Refining a minibinder against the heat shock protein HspQ

The target is the bacterial protein HspQ: MDETKTKFKIGQIIKHKLFDYTGVIFDIDPVYEGTEEWYEKMAQTKPPKDSPWCHVLVGDDDKTTYVAEKNIEEVLNPKPIKHPMVEYIFEEFDGKEYQLKFKAN

The starting design is an 87-residue minibinder: MKKKGIEIIVLEKPPEEAELVIARYIRYAMYFVESGLFDFIRIVLFKNGIKLILKKGGKVVELNEKEVEKLYKKHLKEIEKLLKYPA

This is the structural model for those sequences.
Amino acid sequence: MDETKTKFKIGQIIKHKLFDYTGVIFDIDPVYEGTEEWYEKMAQTKPPKDSPWCHVLVGDDDKTTYVAEKNIEEVLNPKPIKHPMVEYIFEEFDGKEYQLKFKAN
Amino acid sequence: MKKKGIEIIVLEKPPEEAELVIARYIRYAMYFVESGLFDFIRIVLFKNGIKLILKKGGKVVELNEKEVEKLYKKHLKEIEKLLKYPA
């Protein structure tokens, strides 16, 4: 059992378990790094702060969001994410996920 | 080209171990532009680091990695106003 590992990775397409949005992860914090004020306002389900939180390029939008790992799940047959920043950050969609454009080998 | 946005310039190929850091500085730049702190940001990649050239009106500022992180933390509350999807 890998309790300390993140469930998701940069380039993975995810959806929110409770709300109707999808996106691609482009950064991950190992714990919550936002303000207490934002958490109280935006994290109504009170997901844990001591587990990973993901920065997400929201599909069909030009915005990003910050979401607890607990509240997202993988998308099994994902489609490319429409977001103006995807092409600056990622290589072309490979049918499954994205790879960072400026990655180490 | 447009007055808002982000440009990435590769002066030297970064070493293999620098990759994940680059995405983070793109994220910081996105937040700075979307929040209105800057109109345009050029991210310059070179073998020993990353530099951001940030423009607001006629003023230009150059920041290294540590200075960018301090600026991000300083403006975190303003940036969080952009994060309006449920967590």

The site has several parts. The binder's first helix lies against target I10, F26, D27 and H55, and together with the first two strands it surrounds target F102. The second helix meets target T35 and W38, and the binder's tail runs past target Y21, D61 and T65. All structures here are computed, and so is every verdict on whether a mutation strengthens, weakens or preserves binding.

Round 1 makes the mutation K84R in the binder's tail, where the lysine only grazes target M42. Predicted binding is unchanged, and the starting design stays. The arginine brushes target M42, T64 and T65 without settling on any, so one long, positive side chain seems as good as another here.

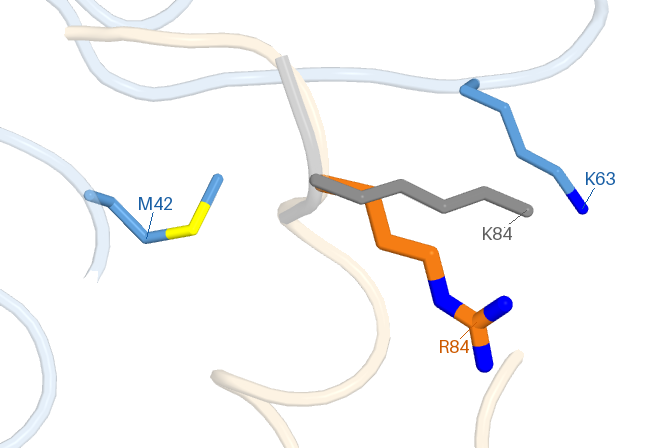
K84R near target M42 and K63, with the old side chain gray, the new one orange and target residues blue. These views use one predicted model apiece and draw its polar contacts as dashes; some don't hold up in repeat predictions, and the text doesn't count them.

Round 2 tries L45I in the second strand, where leucine packs against target F102. The predicted effect is neutral, and the mutation is not kept. Isoleucine meets the same ring, suggesting that either hydrophobic shape will serve.

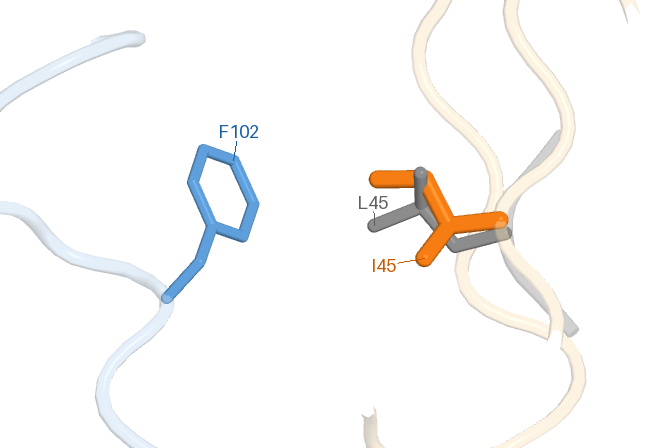
L45I beside target F102.

In round 3, E16K reverses the charge of a first-helix residue that rests on target A104. The modelled interface holds level, so the glutamate remains. Lysine also rests on A104, a contact that probably depends little on charge.

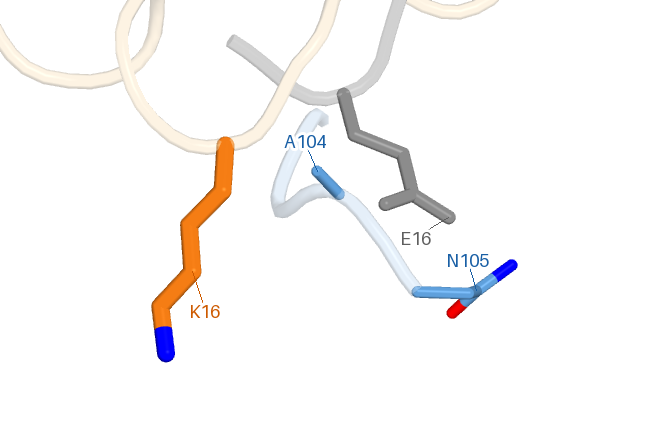
E16K with target A104 and N105.

Round 4 combines E19Q, R24I and Y31I in the first helix with Y72F in the second. Binder E19 lies against target K103, R24 forms a salt bridge with target D27, Y31 hydrogen-bonds to target H55, and Y72 just reaches that histidine. The predicted effect is strongly negative, and the set is discarded. The variant has no reliable placement on the target. Removing the salt bridge and hydrogen bond is a plausible cause, but no single mutation can be blamed.

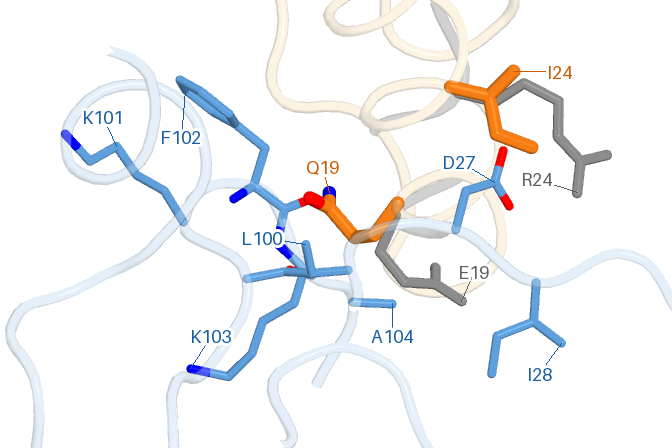
R24I and E19Q, overlaid on the earlier pose, with target D27, I28 and L100 through A104.

Round 5 tests E80Q in the second helix. The glutamate hydrogen-bonds to target T35 and packs against it and target W38. The variant is about equal by the score and is left behind. Glutamine keeps the hydrogen bonds and packs on target G34 and W38, so hydrogen bonding appears to matter more here than negative charge.

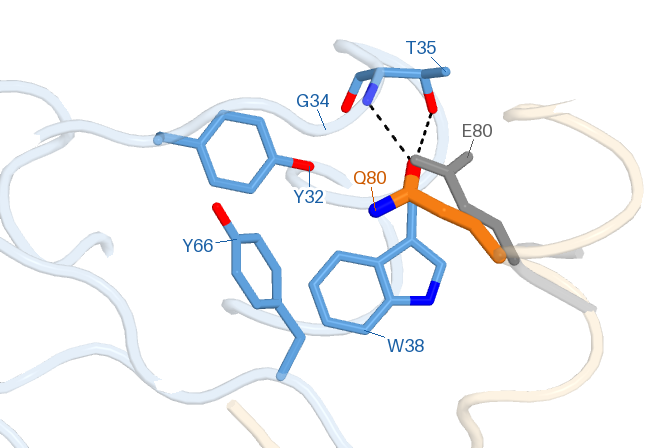
E80Q among target Y32, G34, T35, W38 and Y66.

Round 6 makes E19R, replacing the glutamate that lies against target K103. Predicted binding stays much the same, and the starting design still stands. Arginine packs on target L100 instead, apparently exchanging one contact for another of similar worth.

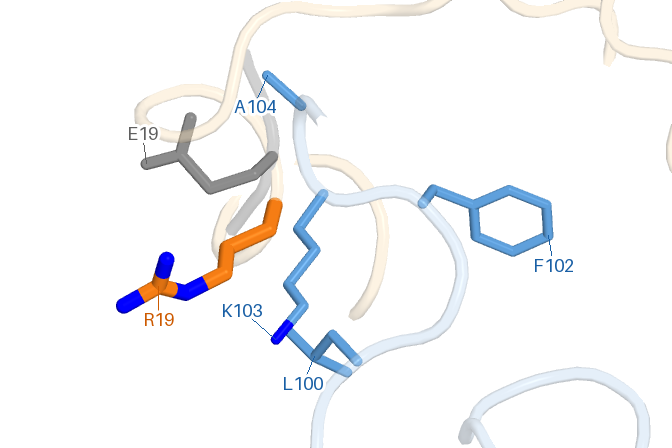
E19R with target L100, F102, K103 and A104.

Round 7 brings together K3P, K4G, I6L and K84E. Binder K3 and K4, in the opening loop, have no lasting target contact. I6, in the first strand, grazes target M85 and Y88, and K84 grazes target M42. The modelled interface improves, and this becomes the best design so far. Direct contacts change little, although E84 now skirts target K63 and T64, and binder Y31 gains packing on target T64. The glutamate may suit the nearby lysine, and proline and glycine may reshape the loop, but their contributions cannot be separated.

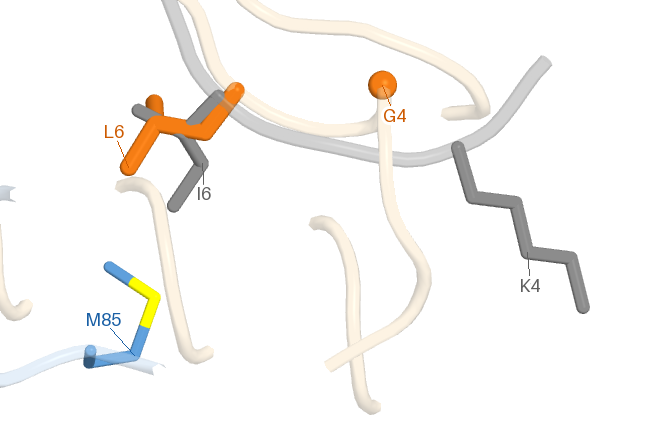
K4G and I6L near target M85, with the old binder overlaid on the new pose.

In round 8, L20Y alters a first-helix leucine that packs on target I10. Predicted binding is improved, and the tyrosine is carried forward. It retains I10 and also reaches target M1 and E3, while binder L6 settles onto target M85. The larger ring probably covers surface that leucine leaves open.

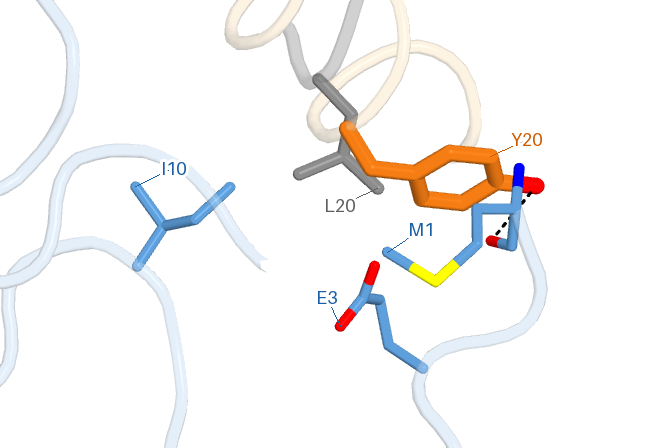
L20Y with target M1, E3 and I10.

Round 9 makes K2N in the opening loop, at a position with no persistent target contact. The result is inferior by the score, and lysine stays. Asparagine finds no partner either. Elsewhere, binder L6 leaves target M85, and a salt bridge that binder E16 has by now formed with target K103 disappears. Local contacts do not explain these shifts.

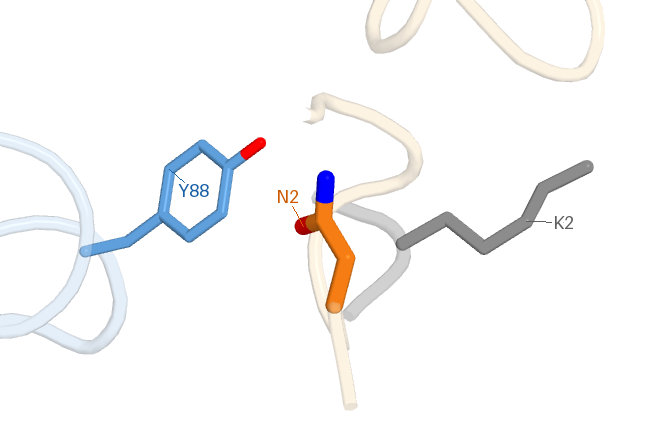
K2N and target Y88, with the old binder overlaid on the new pose.

Round 10 tries A23L in the first helix, where alanine sits against target I10. The predicted effect is negative, so alanine is retained. Leucine adds contacts with target F26 and L100, but binder V10 and P14 lose target F102, and E16 loses its salt bridge. Extra bulk at this close approach probably displaces the neighboring contacts.

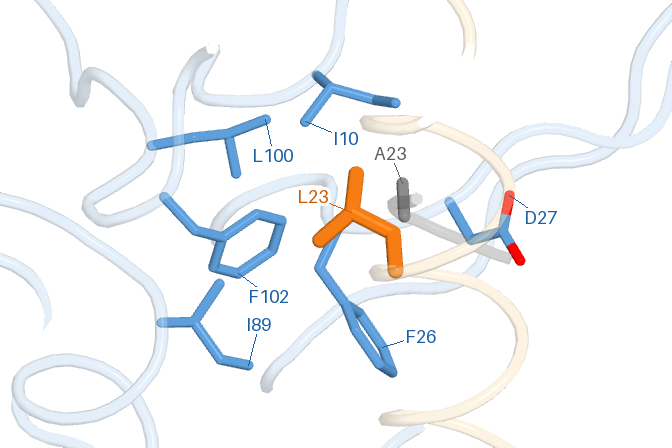
A23L amid target I10, F26, D27, I89, L100 and F102.

Round 11 combines E16Y, E19R, Y31L and Y85R. Both binder glutamates form salt bridges with target K103, and Y31 hydrogen-bonds to target H55. In the tail, Y85 packs on target Y21, V58, K63 and T65 and hydrogen-bonds to target D61. The modelled interface deteriorates, and the set is dropped. Y16 and R19 move to target F102 and L100, respectively, L31 only grazes target T64, and R85 forms a salt bridge with D61. That new charge pair seems insufficient to offset the lost bonds to K103 and H55, though the mutations' effects are entangled.

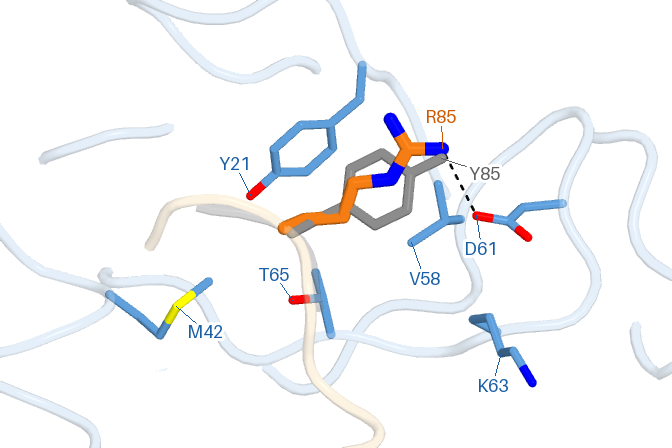
Y85R with target Y21, M42, V58, D61, K63 and T65.

In round 12, V10F enlarges a first-strand residue that packs on target F102. Predicted binding is reduced, and valine stays. The phenylalanine still touches F102, but binder P14 no longer does, and contacts with target M85 and K103 are also lost. The space around F102 may be too tight for another ring.

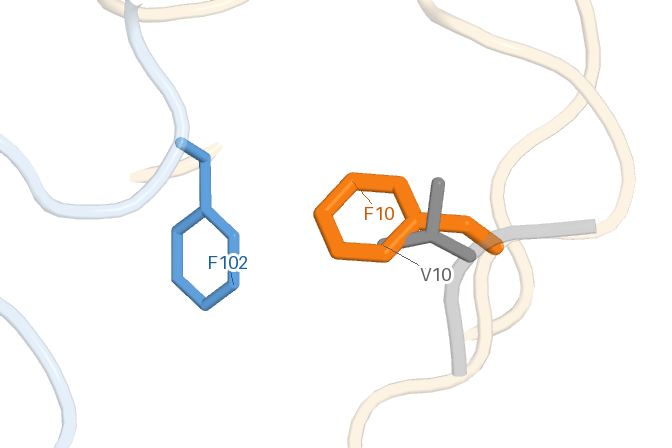
V10F beside target F102, with the old binder overlaid on the new pose.

Round 13 makes L6R, where leucine packs on target M85. The variant is far inferior by the score and is set aside. Arginine still reaches M85, but binder M1 loses that contact, and both E16 and E19 lose their salt bridges to target K103. A charged group is probably ill suited to this hydrophobic patch.

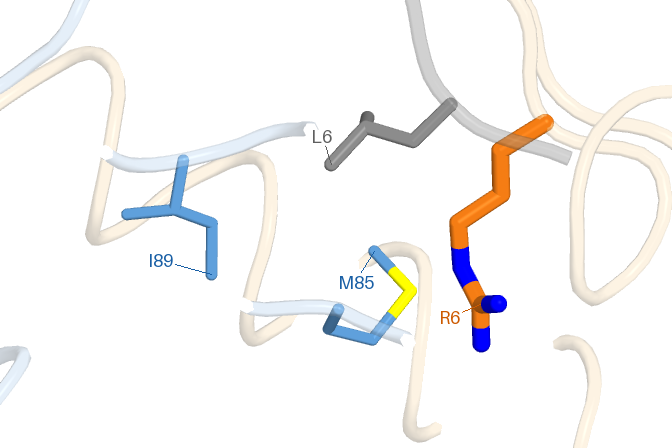
L6R with target M85 and I89.

Round 14 tests L83I in the tail. The leucine packs on target W38 and T65, and its backbone hydrogen-bonds to W38. The predicted effect is positive, giving a new best design so far. Isoleucine preserves these contacts and adds target Y66, while binder Y31 switches its hydrogen bond from target H55 to T64. Branching nearer the backbone may fit this aromatic niche better and steady the extended tail.

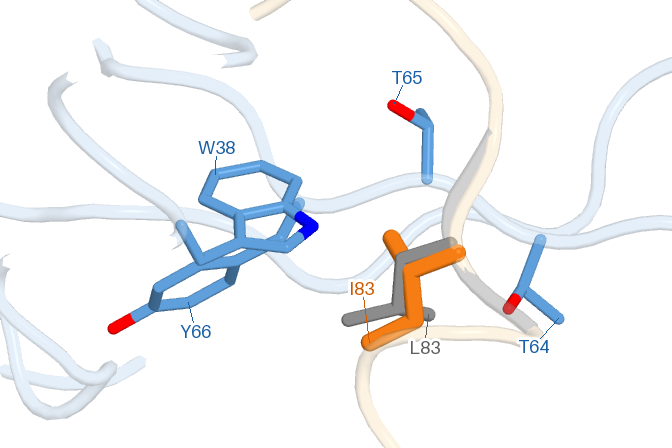
L83I among target W38, T64, T65 and Y66.

Round 15 combines E16Q, I26V, L45N and E80R. Binder E16 pairs with target K103, I26 in the first helix packs on target I89, L45 packs on target F102, and E80 hydrogen-bonds to target T35. Predicted binding is sharply reduced, and none is kept. No dependable pose emerges, so new contacts cannot be read. The set removes a charge, trims hydrophobic packing and puts a bulky cation by T35, any of which could contribute.

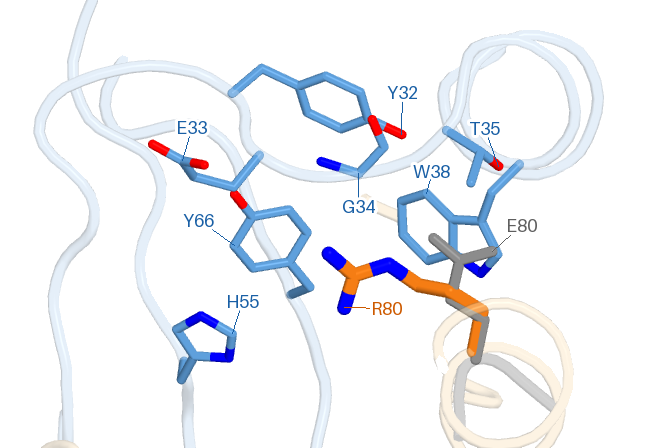
E80R with target Y32 through T35, W38, H55 and Y66.

Round 16 makes Y31H, L76I, E80Q and Y85N. Binder Y31 packs on and hydrogen-bonds to target T64, L76 and E80 in the second helix hold target T35, and Y85 spans the patch around target V58 and D61. The modelled interface deteriorates greatly, and the best design so far stands. H31 and Q80 keep their hydrogen bonds, but I76 makes only glancing contact and N85 retains just target Y21. Losing the broad tyrosine contact is a likely contributor, though it is not tested alone.

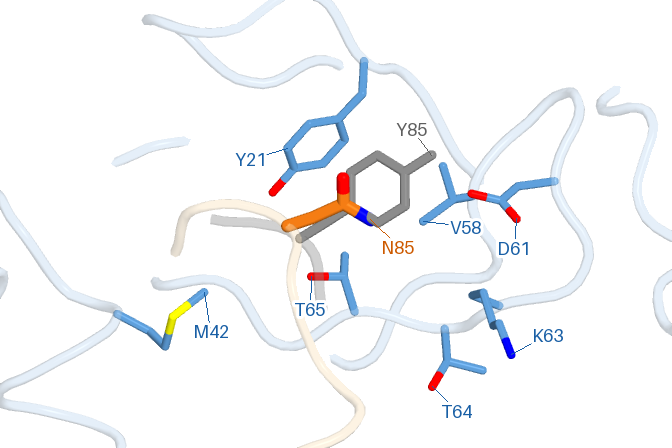
Y85N with target Y21, M42, V58, D61 and K63 through T65.

Round 17 joins I8F, R27K, E84Y and Y85H. Binder I8, in the first strand, grazes target Y88 and I89. R27, in the first helix, forms salt bridges with target D27 and D29 and hydrogen-bonds to target H55. E84 skirts target K63, and Y85 hydrogen-bonds to target D61. The predicted effect is negative, and the set is not adopted. F8 and Y84 gain packing on target K101 and K63, respectively. K27 keeps the salt bridges but loses the hydrogen bond, and H85 keeps its bond to D61 but packs less widely. These losses may outweigh the gains.

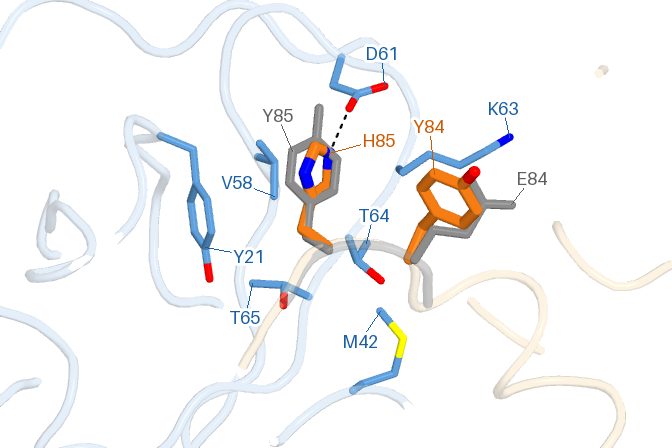
Y85H and E84Y with target Y21, M42, V58, D61 and K63 through T65.

The best design overall comes from round 14 and carries K3P, K4G, I6L, L20Y, L83I and K84E. It is far superior to the start by the score, and its interface is predicted with confidence. Its sequence is: MKPGGLEIIVLEKPPEEAEYVIARYIRYAMYFVESGLFDFIRIVLFKNGIKLILKKGGKVVELNEKEVEKLYKKHLKEIEKLIEYPA

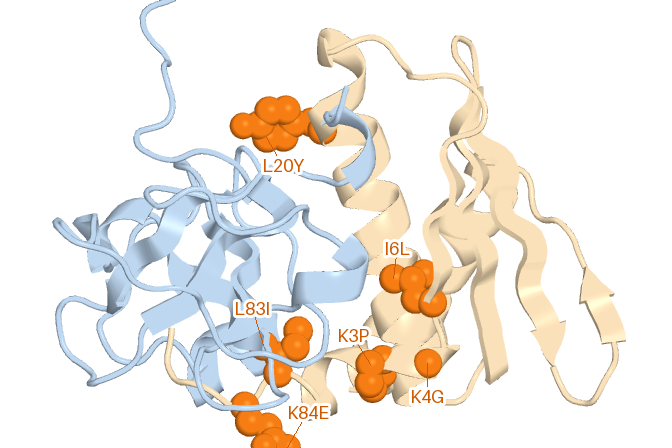
The final complex, with the target pale blue, the binder pale orange and side chains that differ from the start shown as orange spheres.

The predictions favor a binder that matches side-chain size to each hydrophobic patch on HspQ. Target F102 is best surrounded by modest nonpolar residues such as binder V10, I22 and L45, and target M85 suits leucine at binder position 6. Near target I10, position 20 benefits from tyrosine while position 23 does better small. Isoleucine at position 83 fits against target W38 and Y66.

The favored design also supplies polar partners: R24 and R27 for target D27 and D29, E16 and E19 for target K103, Y31 for target T64, and a hydrogen-bonding residue at position 80 for target T35. Y85 anchors the tail by combining broad packing with a bond to target D61. Support for the arginines and these two tyrosines comes only from contacts and combined mutations, and the glutamates at 16 and 19 are individually replaceable in the starting design. The predictions argue against added bulk at positions 10 and 23, arginine at 6, asparagine at 2, and stripping several established contacts at once.